# Designing a nanobody against a glutaredoxin family protein

A tryptophan in a surface loop is the landmark of this site on our target, a glutaredoxin family protein from Micrococcaceae. Hydrophobic, polar and charged residues surround it.

Target sequence: MATPLIELLTKPGCHLCEAARETTGQVAGSYGLTYTEINVEEHPDLLERHRTEIPVLRVDGEVKDFWQVNAKRLAKIIEKKLAE

Starting nanobody: EVQLVESGGGLVKPGGSLRLSCAASGFTVSTANMAWFRQAPGKEREFVSAINSGGTTVYADSVKGRFTISRDNAKNSLYLQMNSLRAEDTAVYYCAANYEVEDDGDPVPRLVWGQGTLVTVSS

A model of the two together, with the target as the first chain:
């Protein structure tokens, strides 16, 4: 499977989340991909694990970034996954 | 070996100012995402402000216009200028960083916290 699953863990009232949505959407979109947003307030285990790390970027279930999404790093991760 | 050390906390009257400092070692602040959090008694640790490697800043609504985050790359340090302080700003303030290391040639994020510095705003 070469298409990566891109997830952004967020919560309501999160001050860093809008910029993370913008960067994640723009980078994924440049590869013809989308991302899934997960509201951690609906998932108590994720909220407990990541409370001070929100937003969290996951790719294929693995945490790849916290707080602010690094566009170049995400692009490199996507390119590596698509080449598999 | 990676360390963040906060300083500059203290007692201040409402309306006063303080400048917090955070000295980093073991990584370069200019390439990290740096943040301040705070924890008031009986409350959970909450976001205050962040600055990314590109210099973009973000502030919690409760501090916007009163607090200014900055960094000094030559001193490898992060700062928080706090003006117009209120009793509600009383908390332990923590410096935090999301910095990058290599693991088998791949860049991975690491999270480090300082020990905190106490700010008390009281008449």
């Amino acid at each position: 499977m070469a298409t990566p699953l891109i997830e952004l863990l967020t919560k309501p009232g999160c001050h860093l989340c809008e910029a993370a949505r913008e960067t994640t959407g723009q980078v994924a979109g440049s590869y013809g991909l989308t991302y899934t947003e997960i509201n951690v307030e609906e998932h108590p285990d994720l909220l407990e694990r990541h409370r001070t790390e929100i937003p969290v970027l996951r790719v294929d279930g693995e945490v790849k970034d916290f707080w602010q999404v690094n566009a170049k790093r995400l692009a490199k991760i996507i390119e590596k996954k698509l080449a598999e | 070996e990676v360390q963040l050390v906060e300083s500059g906390g203290g007692l201040v009257k409402p309306g006063g100012s303080l400048r917090l400092s955070c000295a980093a070692s073991g990584f370069t602040v200019s390439t990290a995402n740096m943040a301040w959090f705070r924890q008031a008694p009986g409350k959970e640790r909450e976001f205050v402000s962040a600055i990314n490697s590109g210099g973009t800043t973000v502030y919690a609504d409760s501090v916007k216009g009163r607090f200014t985050i900055s960094r000094d790359n030559a001193k490898n340090s992060l700062y928080l200028q706090m003006n117009s302080l209120r009793a509600e700003d009383t908390a332990v303030y923590y410096c935090a960083a999301n910095y990058e290391v290599e693991d088998d040639g791949d860049p991975v994020p690491r999270l480090v916290w300082g020990q905190g510095t106490l700010v008390t705003v009281s008449s």

That tryptophan is target Trp67, and binder Ala35, Phe37, Ala96, Asn98 and Leu111 initially gather around it. Numbering runs sequentially along each chain, without an antibody scheme. All structures and binding changes here are computed, and none has been measured.

Each round makes replacements in the working design, the best binder so far.

## Round 1: Thr56His, Asn98Ile, Leu111Glu

Binder Thr56, in CDR2, has no lasting contact. In CDR3, Asn98 hydrogen-bonds to target Asp65 and the Phe66 backbone, while binder Leu111 lies against target Glu53 and Trp67.

If these replacements are made, the binder is predicted to bind far worse, so they are dropped. No reliable pose emerges. Isoleucine cannot make asparagine's side-chain hydrogen bonds, and glutamate might repel target Glu53, but neither explanation is isolated.

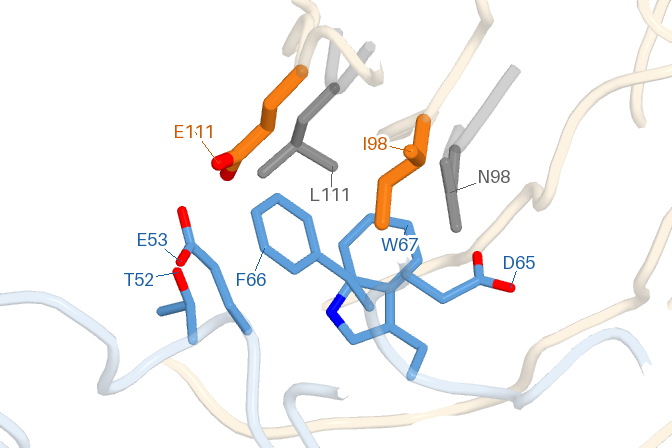
Asn98Ile and Leu111Glu near target Glu53, Asp65, Phe66 and Trp67, with old side chains gray, new ones orange and target residues blue. Only one of the repeated predictions is pictured each time, with dashes for its possible hydrogen bonds; the description keeps to bonds found in a majority of the models.

## Round 2: Pro107Glu

Pro107, in the binder's CDR3, has no consistent partner.

Glutamate here shifts predicted binding favorably and joins the working design. It only grazes target Arg73, which now also meets binder Pro109. Charge attraction or a more flexible loop may explain the gain.

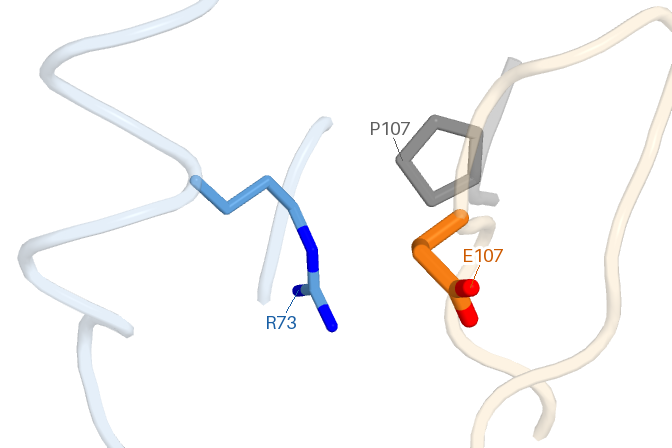
Pro107Glu near target Arg73.

## Round 3: Asn33Phe, Ala97Val, Asn98Arg

In the working design, CDR1's Asn33 hydrogen-bonds to target Gln68. Binder Ala97 brushes target Trp67, and binder Asn98 touches target Phe66 and Trp67, bonding to the former's backbone.

With these replacements, the modelled hold tightens greatly, and all are kept. Phe33 spans target Leu16, Trp67 and Gln68. Binder Arg98 retains the backbone bond and forms a salt bridge with target Asp65, while binder Val97 stays marginal. Target Arg73 switches its salt bridge from binder Glu100 to Asp106. Hydrophobic burial and charge pairing probably both help, though their shares cannot be separated.

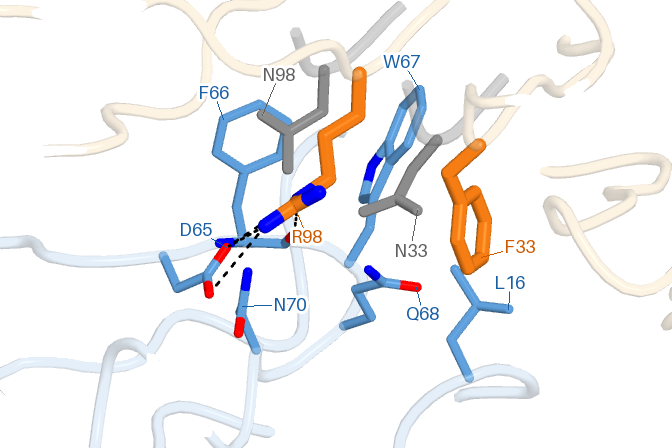
Asn98Arg and Asn33Phe with target Leu16, Asp65, Phe66, Trp67 and Gln68.

## Round 4: Arg98Trp, Asp106Glu, Leu111Ile

Binder Arg98 and Asp106 pair with target Asp65 and Arg73, respectively. Binder Leu111 rests on target Phe66 and Trp67.

The predicted affinity of this variant falls far below that of the working design. Both salt bridges disappear, although Trp98 and Ile111 still touch the two aromatic residues. The lost charge pairs are a plausible cause.

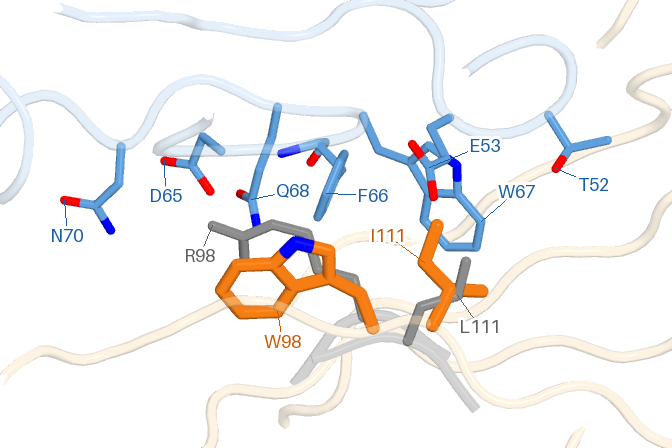
Arg98Trp and Leu111Ile near target Asp65, Phe66 and Trp67.

## Round 5: Leu111Lys

The binder's Leu111, lying against target Phe66 and Trp67, now changes alone.

The prediction for Leu111Lys: essentially no change in binding, so leucine stays. Lysine preserves both contacts and adds a salt bridge to target Glu53. The cost of stripping water from the charges, or contacts lost at binder Ala35 and Phe37, may cancel the benefit.

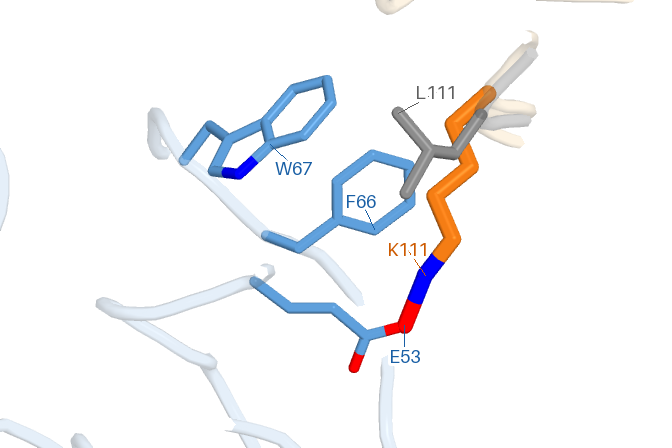
Leu111Lys with target Glu53, Phe66 and Trp67.

## Round 6: Phe33Gln, Gly105Gln, Leu111Phe

Binder Phe33 covers target Leu16, Trp67 and Gln68. In CDR3, Gly105 skims target Lys76, and Leu111 meets the target's aromatic pair.

If these replacements are made, the binder is expected to bind much worse. Gln33 misses target Leu16, Gln105 makes little contact, and Phe111 keeps leucine's partners. Binder Asp106 loses its salt bridge, while Val108 gains contacts. Removing the ring at 33 may contribute, as may extra bulk at 111.

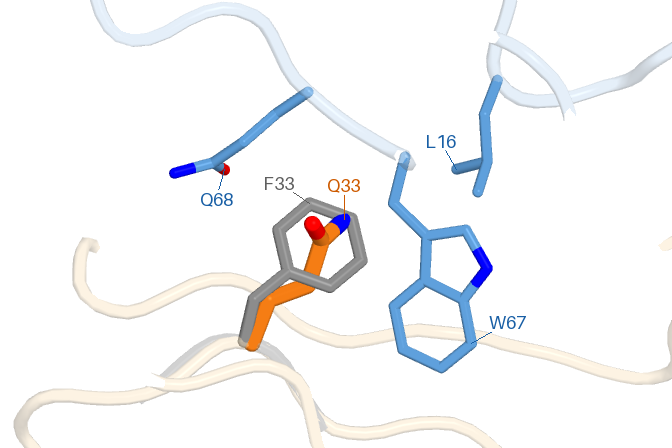
Phe33Gln beside target Leu16, Trp67 and Gln68.

## Round 7: Phe33Gly, Tyr59Arg, Asp106Glu

Binder Phe33 reaches across target Leu16, Trp67 and Gln68, CDR2's Tyr59 grazes target His15, and binder Asp106 pairs with target Arg73.

Placed in the working design, these replacements shift computed binding unfavorably. Gly33 scarcely reaches target Trp67, Arg59 remains peripheral, and Glu106 forms no salt bridge. Glycine probably leaves uncovered the surface that phenylalanine buries.

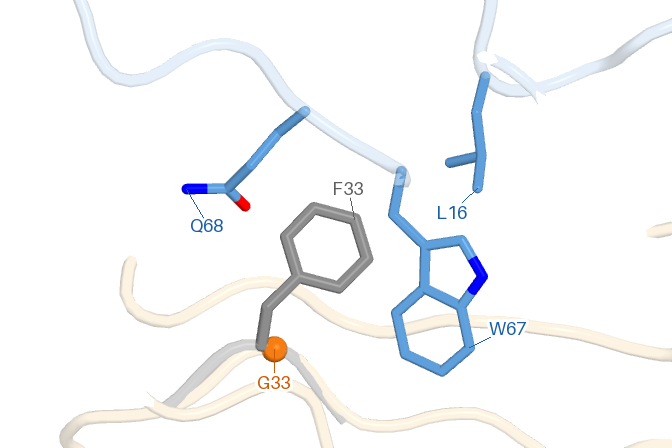
Phe33Gly with target Leu16, Trp67 and Gln68.

## Round 8: Ala96Met

At the base of CDR3, Ala96 sits against target Trp67.

With methionine, the predicted hold loosens sharply. Met96 still touches the tryptophan, but binder Arg45, Asp61 and Asp106 lose interactions with target Thr52, His15 and Arg73, respectively. Such scattered losses from a single replacement suggest that the larger side chain lacks room and displaces the binder.

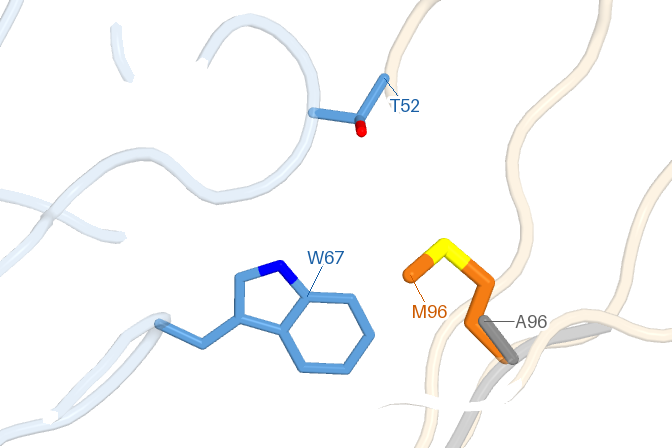
Ala96Met near target Thr52 and Trp67.

## Round 9: Tyr59Ser, Gly105Asp, Asp106Glu

Binder Tyr59 and Gly105 lightly touch target His15 and Lys76, respectively, and binder Asp106 bridges to target Arg73.

The computed affinity roughly equals that of the working design, which stands. Ser59 stays marginal. Asp105 pairs with target Lys76 and bonds through its backbone to Arg73, while binder Glu106 turns to target Lys80. Exposed salt bridges compete with water, which may be why rearranging them achieves little.

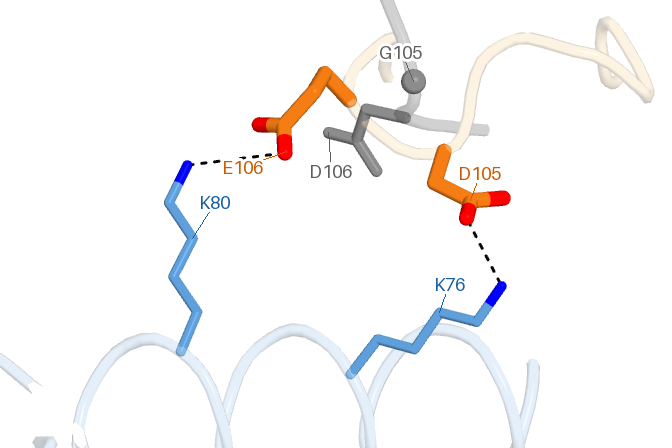
Gly105Asp and Asp106Glu near target Lys76 and Lys80, with the old binder superimposed on the new pose.

## Round 10: Asp106Trp

Binder Asp106, the salt-bridge partner of target Arg73, changes by itself.

The modelled result: about the same binding, so aspartate remains. Trp106 gives up the bridge and lies along target Lys76, Ile77 and Lys80. Nonpolar contact may compensate, or this position may simply matter little.

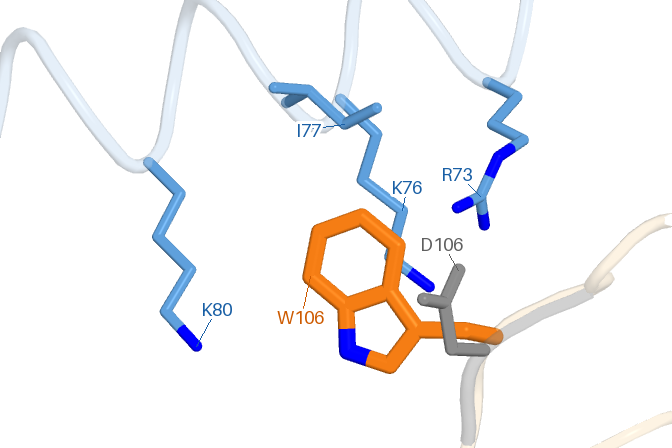
Asp106Trp with target Arg73, Lys76, Ile77 and Lys80.

## Round 11: Thr28Ala, Val97Ala, Glu107Gln

CDR1's Thr28 has no regular partner. In CDR3, Val97 brushes target Trp67, and the Glu107 backbone now hydrogen-bonds to target Arg73.

If these replacements are made, the binder is predicted to bind better, and it becomes the working design. All three positions behave as before, although binder Pro109 gains contact with target Arg73. The contacts do not clearly explain the improvement, but a negative charge at 107 appears unnecessary.

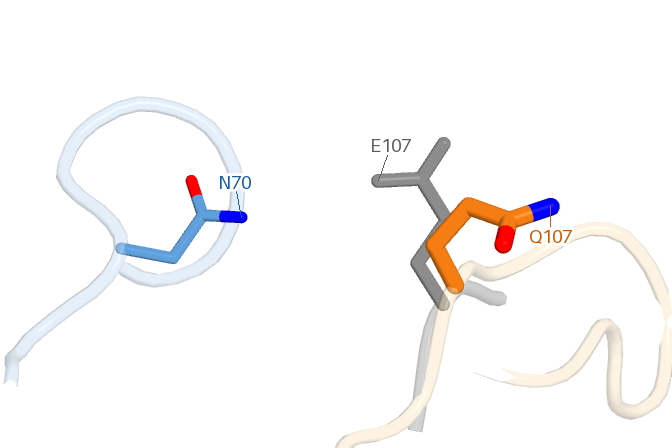
Glu107Gln near target Asn70.

## Round 12: Phe33Tyr, Pro109Trp, Arg110Gln

Binder Phe33 meets target Leu16, Trp67 and Gln68. CDR3's Pro109 nestles against target Asp65, Phe66 and Arg73, while binder Arg110 only skims target Phe66.

These replacements shift predicted binding very unfavorably. Tyr33 loses target Leu16, Trp109 gains a hydrogen bond to target Asp65 but loses Arg73, and binder Gln110 stays peripheral. Binder Glu100 also loses its bond to target Asn70. Replacing rigid proline may distort the loop, and tyrosine's hydroxyl may fit poorly.

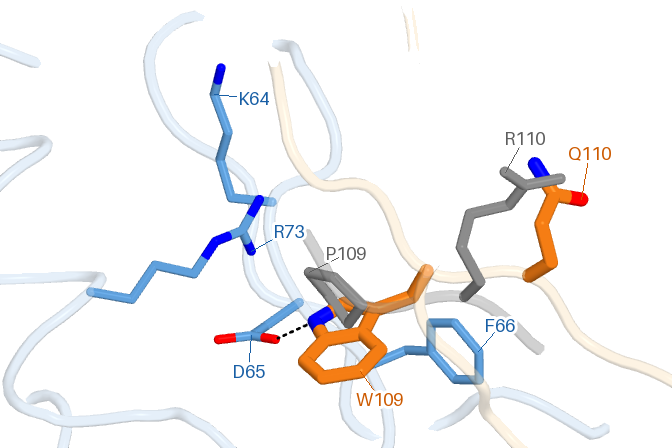
Pro109Trp and Arg110Gln with target Lys64, Asp65, Phe66 and Arg73.

## Round 13: Asp104Asn, Val108Ile, Leu111Pro

Within CDR3, Asp104 has no stable contact, Val108 grazes target Arg73, and Leu111 leans on target Phe66 and Trp67.

With these replacements, the modelled hold is essentially unchanged, and none is kept. Asn104 and Ile108 find no lasting partner, and Pro111 retains only target Phe66. Contact between position 111 and the tryptophan seems dispensable.

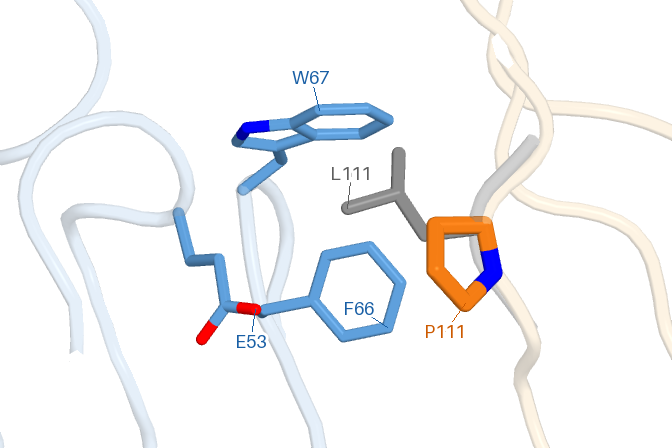
Leu111Pro near target Glu53, Phe66 and Trp67.

## Round 14: Phe33Asp, Asp106Glu, Arg110Ser

Binder Phe33 covers target Leu16, Trp67 and Gln68. Binder Asp106 has no consistent partner in the current working design, and Arg110 brushes target Phe66.

The expected affinity trails that of the working design. Asp33 hardly reaches target Trp67 and Gln68, and the other new residues make only glancing contact. A short, charged side chain probably suits this largely nonpolar patch poorly.

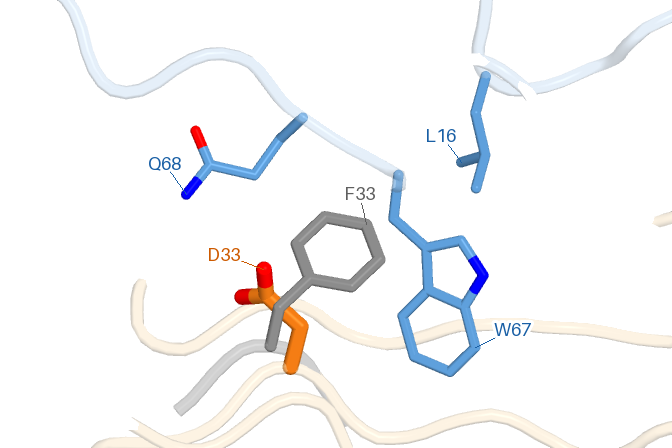
Phe33Asp beside target Leu16, Trp67 and Gln68.

## Round 15: Phe33His, Asp106Gln, Arg110Phe

The same binder positions change, with Phe33 on its patch, Asp106 unpaired and Arg110 at the edge of target Phe66.

The prediction: no appreciable change in binding, so the working design stands. His33 loses target Leu16 but touches Trp67 and hydrogen-bonds to Gln68. Binder Gln106 bonds to target Arg73, while Phe110 stays marginal. Histidine's flat ring and the new bonds may offset the losses, which extend to binder Phe47, Asp61 and Gln107.

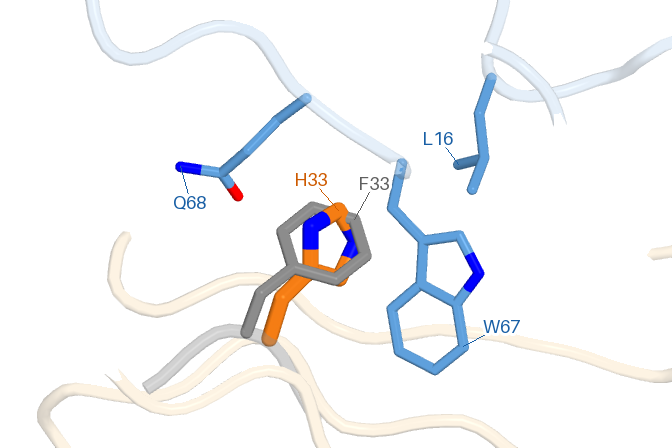
Phe33His with target Leu16, Trp67 and Gln68.

## Round 16: Gln107Tyr

Binder Gln107 hydrogen-bonds through its backbone to target Arg73.

If tyrosine takes its place, the binder is predicted to bind about equally well, and glutamine is retained. The bond survives, as one might expect of an interaction that does not use the side chain.

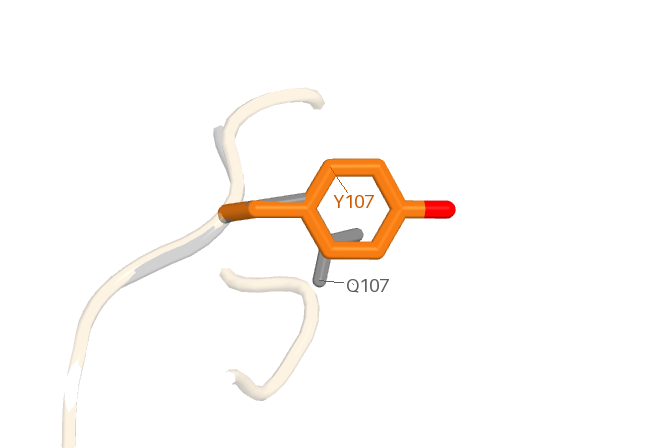
Gln107Tyr, with no target residue near enough to draw.

## Round 17: Ala96Tyr, Arg98Gln, Pro109Tyr

Binder Ala96 abuts target Trp67, binder Arg98 pairs with target Asp65, and binder Pro109 touches target Asp65, Phe66 and Arg73.

Placed in the working design, these replacements cause a large unfavorable shift in computed binding. There is no dependable pose to inspect. Crowding at 96, lost charge at 98 and a reshaped loop at 109 would all agree with earlier rounds.

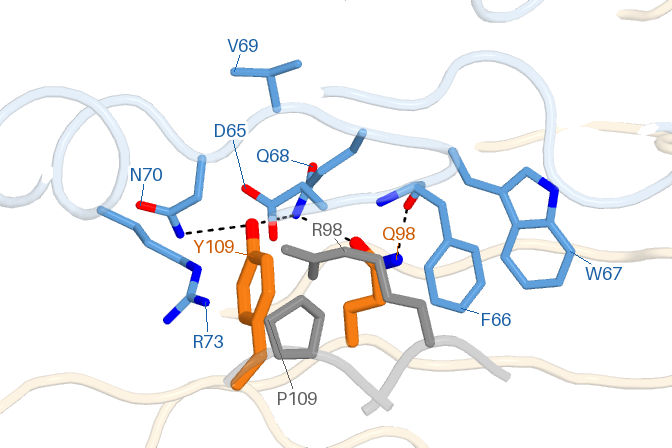
Pro109Tyr and Arg98Gln near target Asp65, Phe66, Trp67 and Arg73.

## The resulting design

The best design comes from round 11 and is predicted to bind far better than the start. It carries Thr28Ala, Asn33Phe, Asn98Arg and Pro107Gln, with position 97 back at alanine.

Final sequence: EVQLVESGGGLVKPGGSLRLSCAASGFAVSTAFMAWFRQAPGKEREFVSAINSGGTTVYADSVKGRFTISRDNAKNSLYLQMNSLRAEDTAVYYCAARYEVEDDGDQVPRLVWGQGTLVTVSS

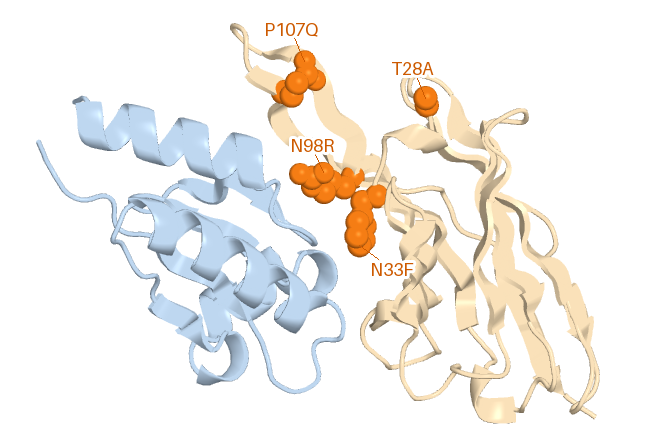
The final complex, with the target pale blue, the binder pale orange and side chains that differ from the start as orange spheres.

## What this target wants

The predictions favor a close fit around target Trp67. That means a flat ring at binder position 33, with phenylalanine best supported, a small residue at 96, and arginine at 98 to reach target Asp65 and the Phe66 backbone. They also favor keeping binder Pro109. Of these positions, only 96 is tested alone.

Binder Phe37, Glu44, Arg45, Phe47, Val58, Asp61 and Trp113 complete the modelled interface around target His15, Leu16, Arg51 and Thr52, though their preferences are untested. Binder positions 106, 107 and 111 tolerate varied side chains, and extra salt bridges from this stretch bring no clear predicted gain.

Above all, the predictions argue against bulk at 96. Less certainly, they argue against glycine, aspartate, glutamine or tyrosine at 33, uncharged residues at 98 and large aromatic residues at 109.